Designing a minibinder against an N-acetyltransferase domain

The target is an N-acetyltransferase domain-containing protein from Gammaproteobacteria.

Target sequence: MEVVEASPDLAPMLASYAKECFDSGIPKYENVELNPEAYLSGLVERSKATSELPNGYLPSTTYYCISNSEILGAIRVRTGTNANVENVIGHVGYETKPSVRGKGVASFLLAWVRDHVVTDSVIVTCSIDNPASQKVIENCGGEYLGNYTDDNEGTVRRYRLART

Starting minibinder: MKKVDVDEVLKEFSEKMDSEKLEFIKEIINAYRKDDLVKYYYYYGGIAEDYFSKKEREFLRKILREVKKELAQ

Folding the sequences together gives this model.
């Protein structure tokens, strides 16, 4: 397994990944299979975004886990901070495609970001109803900070993950 | 099939959303209508999934489906 930053060169592999994710019920991937280069170009533009963006929006960089010419999962790292990031969604979000869940892809991605992207520390969160994500964060060395309850998103466990 | 009047549909939610979220919804829809897919994914992937409630995201997807039907004419 290797980690690659998002770029339009990944379009064929992204198309397959997006199709599987959308078919499994992840709505953000609707029509991405048909427009993989544009999707990836949008992610590249997002990594270059500035603080002039509206409140609540932060720049982010997306990385993919690749094996055997397939994307297995994605991790997004947000730059900067705000109250919603600190309390609810974290600086880091990750996913894996359904067919490879439970095979250590999320842990691989989170550990890679911890060691290669995090400069000091970041907040990582998971729903209290998501023990698999909790295990990923804790196994990567996340320090538990307590819970936060959001009126719309429910209760999350909050962790600090420090660069090693 | 009639064209979707985005400003009129958004009036229903103006009292429940801050003005910055409403402007981003307009930008997403405008980019989609112009077939500017790079700008569409720039805004949609960042804002709709991170900062909108589930109800707001469902509403946006409903509008986008109507705009898609409009463009297919």
């Amino acid at each position: 397994m290797e980690v690659v930053e998002a770029s339009p060169d990944l379009a064929p592999m992204l198309a397959s990944y997006a199709k599987e994710c959308f078919d499994s019920g992840i709505p953000k991937y609707e029509n991405v299979e048909l427009n993989p280069e544009a999707y990836l170009s949008g992610l590249v533009e997002r990594s270059k975004a500035t603080s002039e963006l509206p409140n609540g929006y932060l720049p982010s960089t997306t990385y993919y886990c690749i094996s055997n010419s397939e994307i297995l999962g994605a991790i997004r790292v947000r730059t900067g901070t705000n109250a919603n990031v600190e309390n609810v969604i974290g600086h880091v979000g990750y996913e894996t495609k359904p067919s490879v869940r439970g095979k250590g892809v999320a842990s691989f991605l989170l550990a890679w970001v911890r060691d290669h992207v995090v400069t000091d520390s970041v907040i990582v969160t998971c729903s209290i109803d998501n023990p698999a994500s909790q295990k990923v964060i804790e196994n990567c060395g996340g320090e538990y900070l307590g819970n936060y309850t959001d009126d719309n998103e429910g209760t999350v466990r909050r962790y600090r993950l420090a660069r090693t | 099939m009639k064209k979707v009047d985005v400003d009129e549909v958004l009036k229903e939610f103006s009292e429940k959303m801050d003005s910055e979220k409403l402007e981003f919804i307009k930008e997403i829809i405008n980019a989609y209508r112009k077939d500017d897919l790079v700008k569409y994914y720039y805004y949609y992937g960042g804002i709709a999934e991170d900062y909108f409630s589930k109800k707001e995201r469902e509403f946006l997807r409903k509008i986008l489906r109507e705009v898609k039907k409009e463009l297919a004419q």

All structures and binding effects described here are predicted by computation; none has been measured.

Variant 1 is F24E+Y51F+R61E. In the starting binder, F24, Y51 and R61 rest against the target's P54, G56 and P27, respectively. Predicted affinity decreases. E24 and F51 both meet target Y57, but E61 finds no steady partner, and the binder's E20 leaves P54. Losing cover over both target prolines may be the cost.

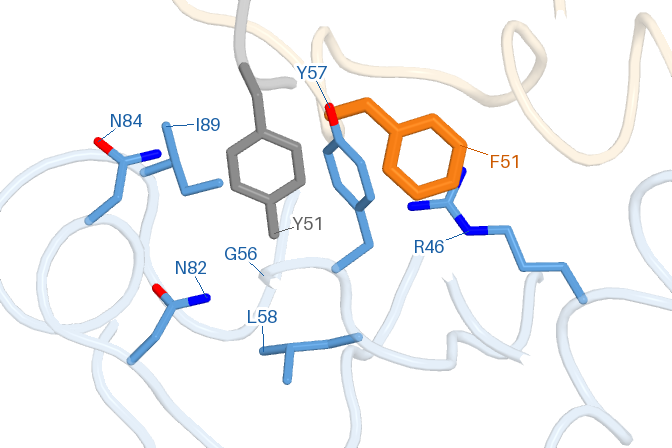
Y51F near target G56 and Y57, with the old side chain gray, the new one orange and target residues blue. Throughout, dashed lines are the polar contacts of just the one model drawn; the description keeps to bonds found in a majority of the models.

Variant 2, F24A+R61H, again replaces the binder residues lying on target P54 and P27. The modelled interaction gets weaker. H61 still covers P27, but A24 only grazes target Y57, and binder E20 moves from P54 to N55. Alanine is probably too small to stand in for the ring.

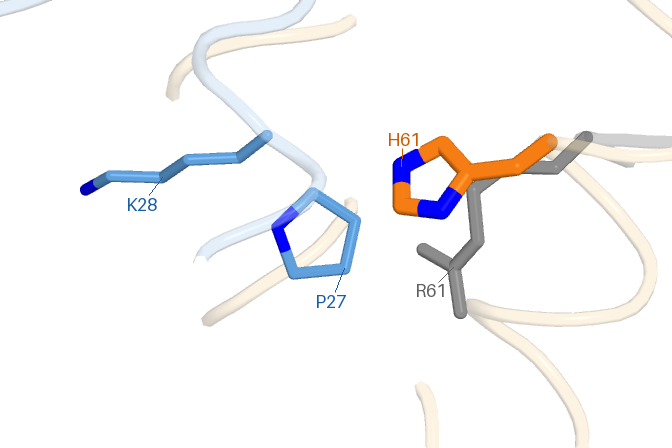
R61H beside target P27 and K28.

Variant 3 is E20Q+V38I+Y41T. Binder E20 touches target P54, V38 touches A38 and S41, and Y41 lies across V32, N35, A38 and Y39. Predicted affinity falls sharply, and the binder can no longer be placed reliably. Threonine is unlikely to fill the space of a tyrosine, though the other substitutions may contribute.

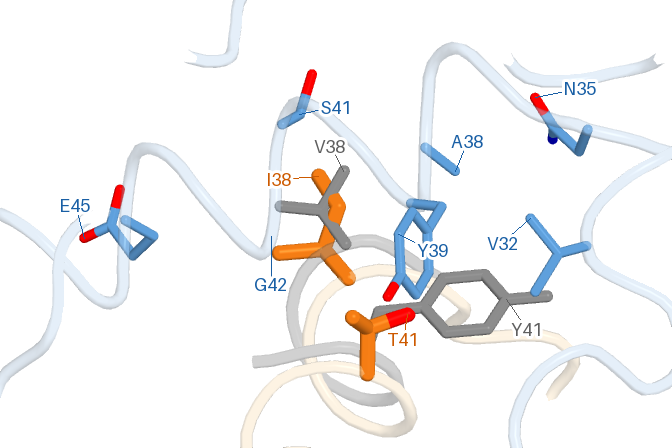
Y41T and V38I with target V32, N35, A38, Y39 and S41.

Variant 4, Y41D+Y51H, replaces that same broadly packed tyrosine and the one on target G56. The pair is expected to hurt greatly. No dependable binding arrangement emerges, perhaps because aspartate puts a small charged group against a partly nonpolar surface.

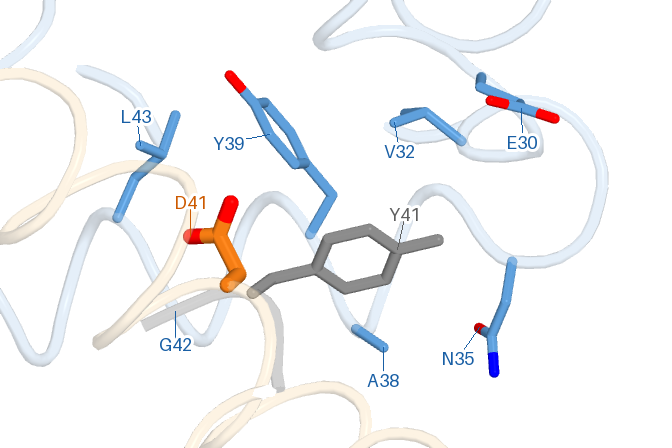
Y41D among target V32, N35, A38 and Y39.

Variant 5 is F24E+Y41R+R57N+K68H. Besides F24 on target P54 and Y41 on the patch around A38, it changes binder R57, which brushes E153, and K68, which brushes E30 and N31. The modelled interaction becomes much weaker, with the binder's placement uncertain. Three different replacements of Y41 now accompany large losses, suggesting that its ring matters, although none is tested alone.

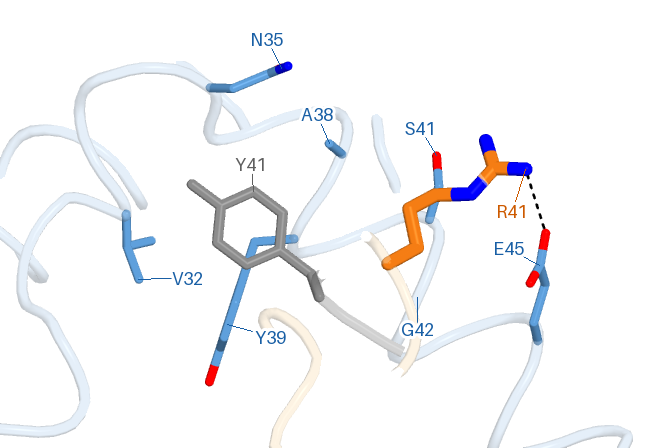
Y41R facing target V32, N35, A38 and Y39.

Variant 6 is F24Q+D50K. Binder F24 covers target P54, while D50 forms salt bridges with R46 and R78 and touches I89. Predicted affinity decreases, and the model settles on no trustworthy complex. A lysine facing two arginines would plausibly turn attraction into repulsion.

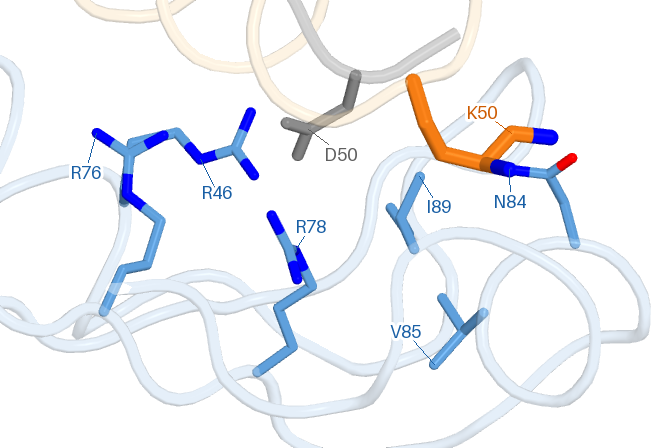
D50K near target R46, R78 and I89.

In variant 7, E20K+G45A+E49S, the outgoing E20 touches target P54, G45 barely reaches R46 and R76, and E49 barely reaches K28. The combination is expected to hurt. A45 packs against target Y39, both it and S49 hydrogen-bond to R76, and K20 skims N55. Removing two acids and adding a lysine may be unfavorable near so many basic target residues.

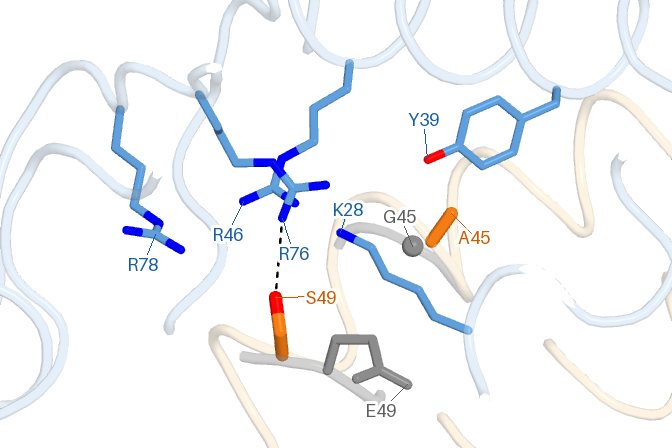
G45A and E49S with target K28, Y39 and R76.

Variant 8 is Y42F+Y51W+K68Y. Binder Y42 sits against target E45, R46, A49 and L53, Y51 against G56, and K68 at the edge of E30 and N31. Predicted affinity increases, making this the best design so far. F42 trades L53 for target Y57, W51 covers P54 and hydrogen-bonds to the N55 backbone, and Y68 lies on E30 and N31. Broader aromatic packing is a likely reason, but the credit cannot be divided.

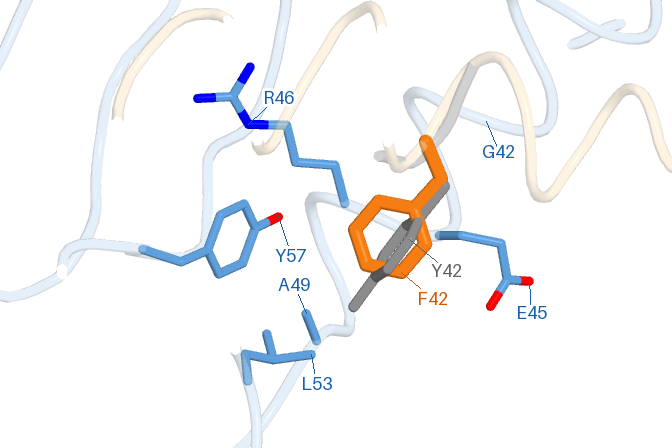
Y42F amid target E45, R46, A49, L53 and Y57.

Variant 9 applies F42K+R61K to this new design, in which F42 touches target E45, R46, A49 and Y57, and R61 touches P27. The modelled interaction weakens. K42 reaches target G42, E45 and R46 but loses A49 and Y57, and K61 hardly meets P27. Slender lysines probably cover these surfaces less well than flat groups do.

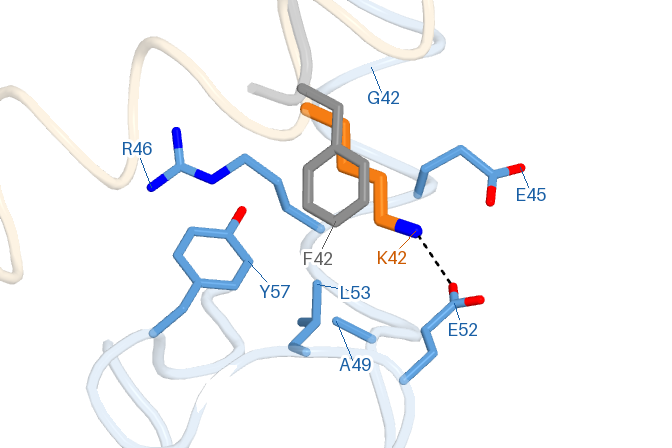
F42K next to target G42, E45 and R46.

Variant 10 is Y43L+G45D. Binder Y43 has no steady target contact, and G45 only skims R46. These substitutions are expected to help, and both are carried forward. D45 forms salt bridges with target K28 and R76 and hydrogen-bonds to Y39, while L43 stays out of contact. The aspartate is the likelier contributor, since it supplies negative charge between two positive groups.

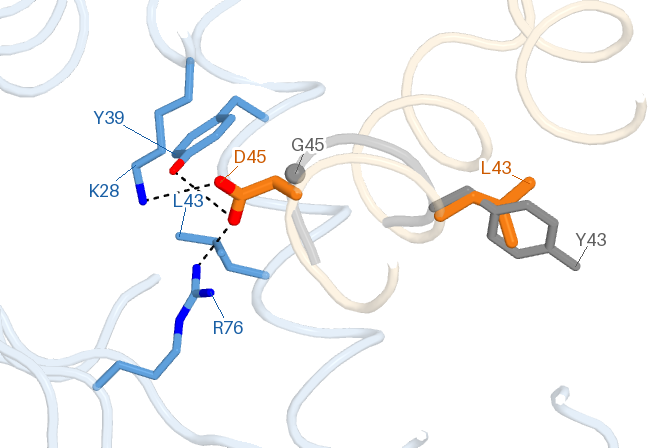
G45D and Y43L with target K28, Y39 and R76.

Variant 11 is D45S+E49Q+D50M+R61I. Binder D45 pairs with target K28 and R76, E49 lies at their fringe, D50 now pairs with R46, R76 and R78, and R61 rests on P27. Predicted affinity drops steeply, and no reliable placement remains. Neutralizing three acids probably dismantles the charge pairing in this region.

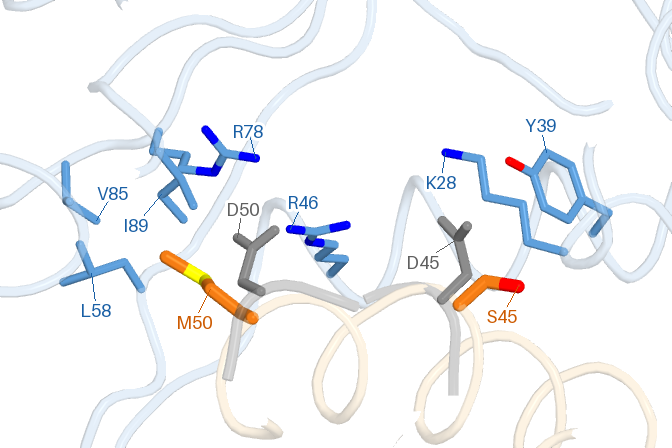
D50M and D45S near target K28, Y39, R46 and R78.

Variant 12, S19K+S53F, changes one serine with no lasting target contact and another that just reaches N152 and E153. The modelled interaction gets stronger, so this becomes the best design so far. F53 packs against both target residues, and binder I47 regains a contact with P54. K19 has no steady partner, which points toward the added ring without proving its role.

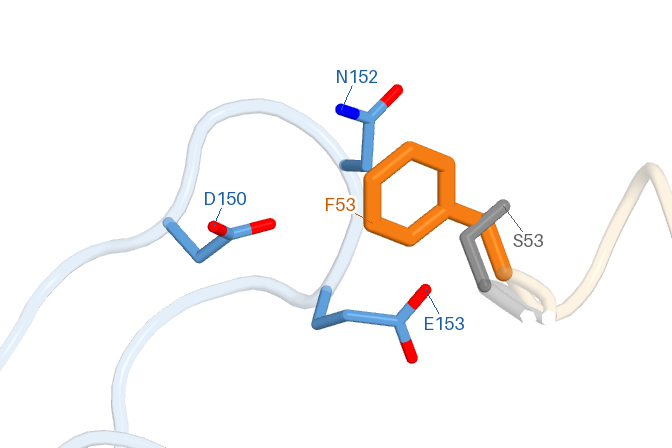
S53F beside target N152 and E153.

Variant 13 is E15G+F42Y+I47N+Y68R. Binder E15 makes no steady contact, F42 touches target E45, R46, L53 and Y57, I47 touches L53, P54 and Y57, and Y68 grazes N31. Predicted affinity decreases. Y42 gains hydrogen bonds and R68 pairs with target E30, but N47 shifts to K28, and binder D45 loses its salt bridge to K28 and hydrogen bond to Y39. The new polar contacts apparently do not repay these losses.

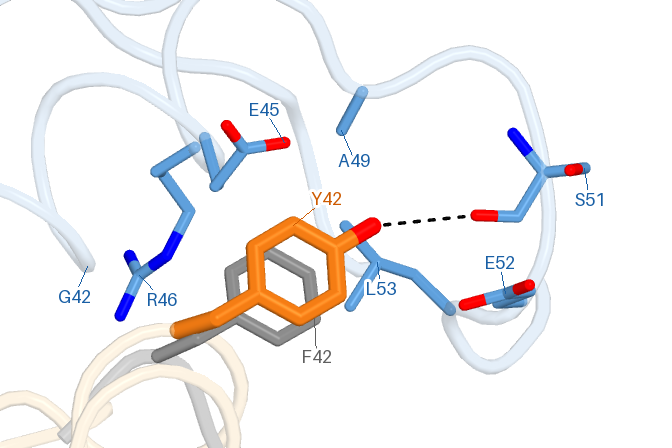
F42Y with target E45, R46, A49, S51 and L53.

Variant 14 is G46Q+F53K. The backbone of binder G46 hydrogen-bonds to target R46, and F53 covers N152 and E153. This pair is expected to hurt badly. Q46 meets target Y57 and K53 keeps only N152. Despite new salt bridges elsewhere, binder F24 leaves P54 and D45 again loses its bonds to K28 and Y39. A side chain at position 46 may push the neighboring residues out of position.

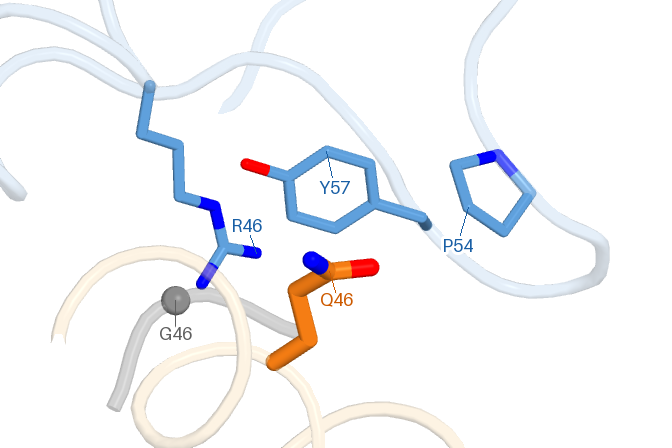
G46Q near target R46, P54 and Y57.

Variant 15 is D45H+D50F+R61M. Between them, the two aspartates pair with target K28, R46, R76 and R78, while R61 lies on P27. The modelled interaction gets far weaker. H45 still touches K28 and Y39, F50 touches R78, and M61 touches P27, but the aspartates' salt bridges are gone. Packing seems a poor substitute for negative charge here.

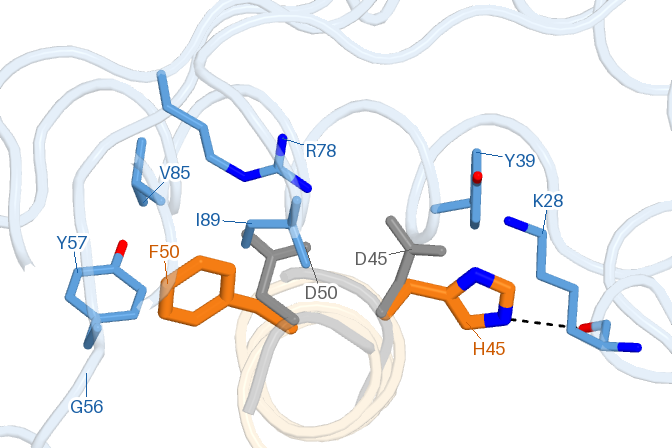
D50F and D45H with target K28, Y39 and R78.

In variant 16, K54P+K55R, the outgoing K54 makes a backbone hydrogen bond to target E153, and K55 has no steady partner. Predicted affinity goes down. The new proline packs on E153 and R55 on N152, while binder F53 slips off E153. Proline has no backbone NH to donate, which may explain the lost hydrogen bond and part of the decline.

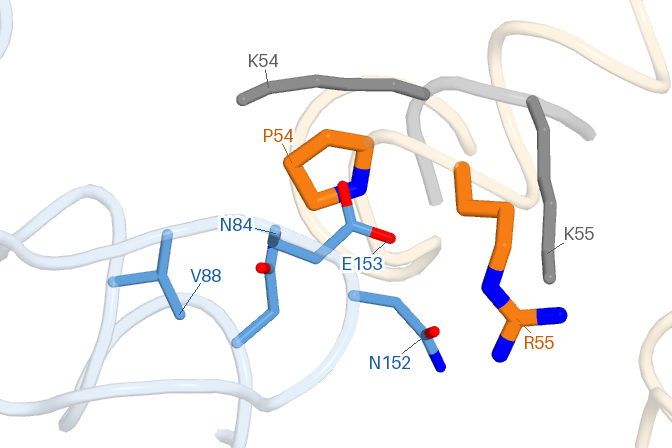
K54P and K55R beside target N152 and E153.

Variant 17 is A31L+I47Y+R61F+I63L. Binder I47 touches target L53, P54 and Y57, R61 touches P27, and neither A31 nor I63 has a steady contact. The set is expected to help, and it is kept. F61 covers both P27 and K28, whereas Y47 only brushes Y57 and the two leucines stay off the target. Elsewhere, binder Y32 hydrogen-bonds to N31, Y44 to the K28 backbone, and E49 pairs with R78. The ring at 61 and these added bonds may account for the gain, while the contacts show no direct benefit from Y47.

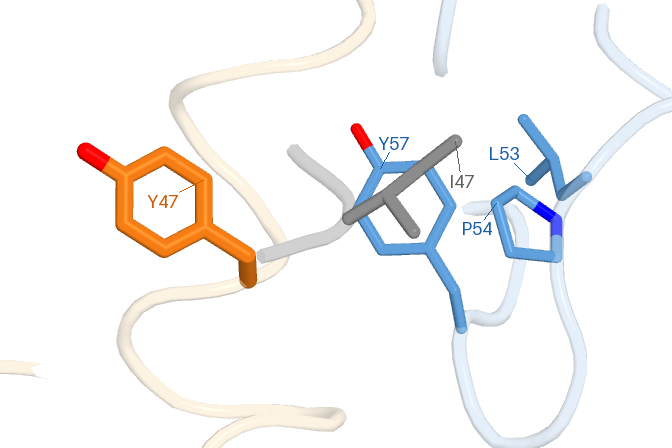
I47Y near target L53, P54 and Y57.

Variant 17 is the best design overall, combining its own substitutions with those of variants 8, 10 and 12. Its predicted affinity is far above that of the start, and its interface is modelled with confidence.

Final minibinder: MKKVDVDEVLKEFSEKMDKEKLEFIKEIINLYRKDDLVKYYFLYDGYAEDWFFKKEREFLFKLLREVYKELAQ

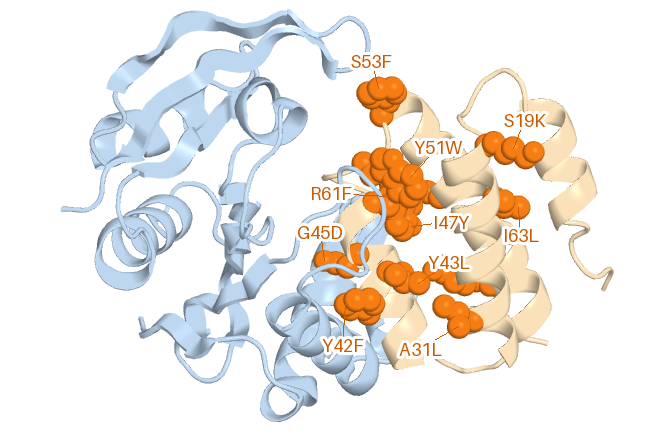
The final complex, with the target pale blue, the binder pale orange and side chains that differ from the start as orange spheres.

The predictions favor a binder with acidic residues surrounded by aromatic ones. Aspartates at binder positions 45 and 50, supported by E49, complement the target's K28, R46, R76 and R78. Binder Y41, with L37 and V38 nearby, covers the target surface around N35, A38 and Y39, and F42 lies against E45, R46, A49 and L53. Further rings suit positions 24 and 51 by target P54, 53 by N152, 61 by P27 and K28, and 68 by E30 and N31.

Because substitutions always come in groups, these preferences are inferences. The predictions argue against neutralizing or reversing the acids, against small or charged replacements for Y41, and against giving up the ring at 24, 42 or 53. They also favor keeping glycine at binder position 46 and avoiding proline at 54.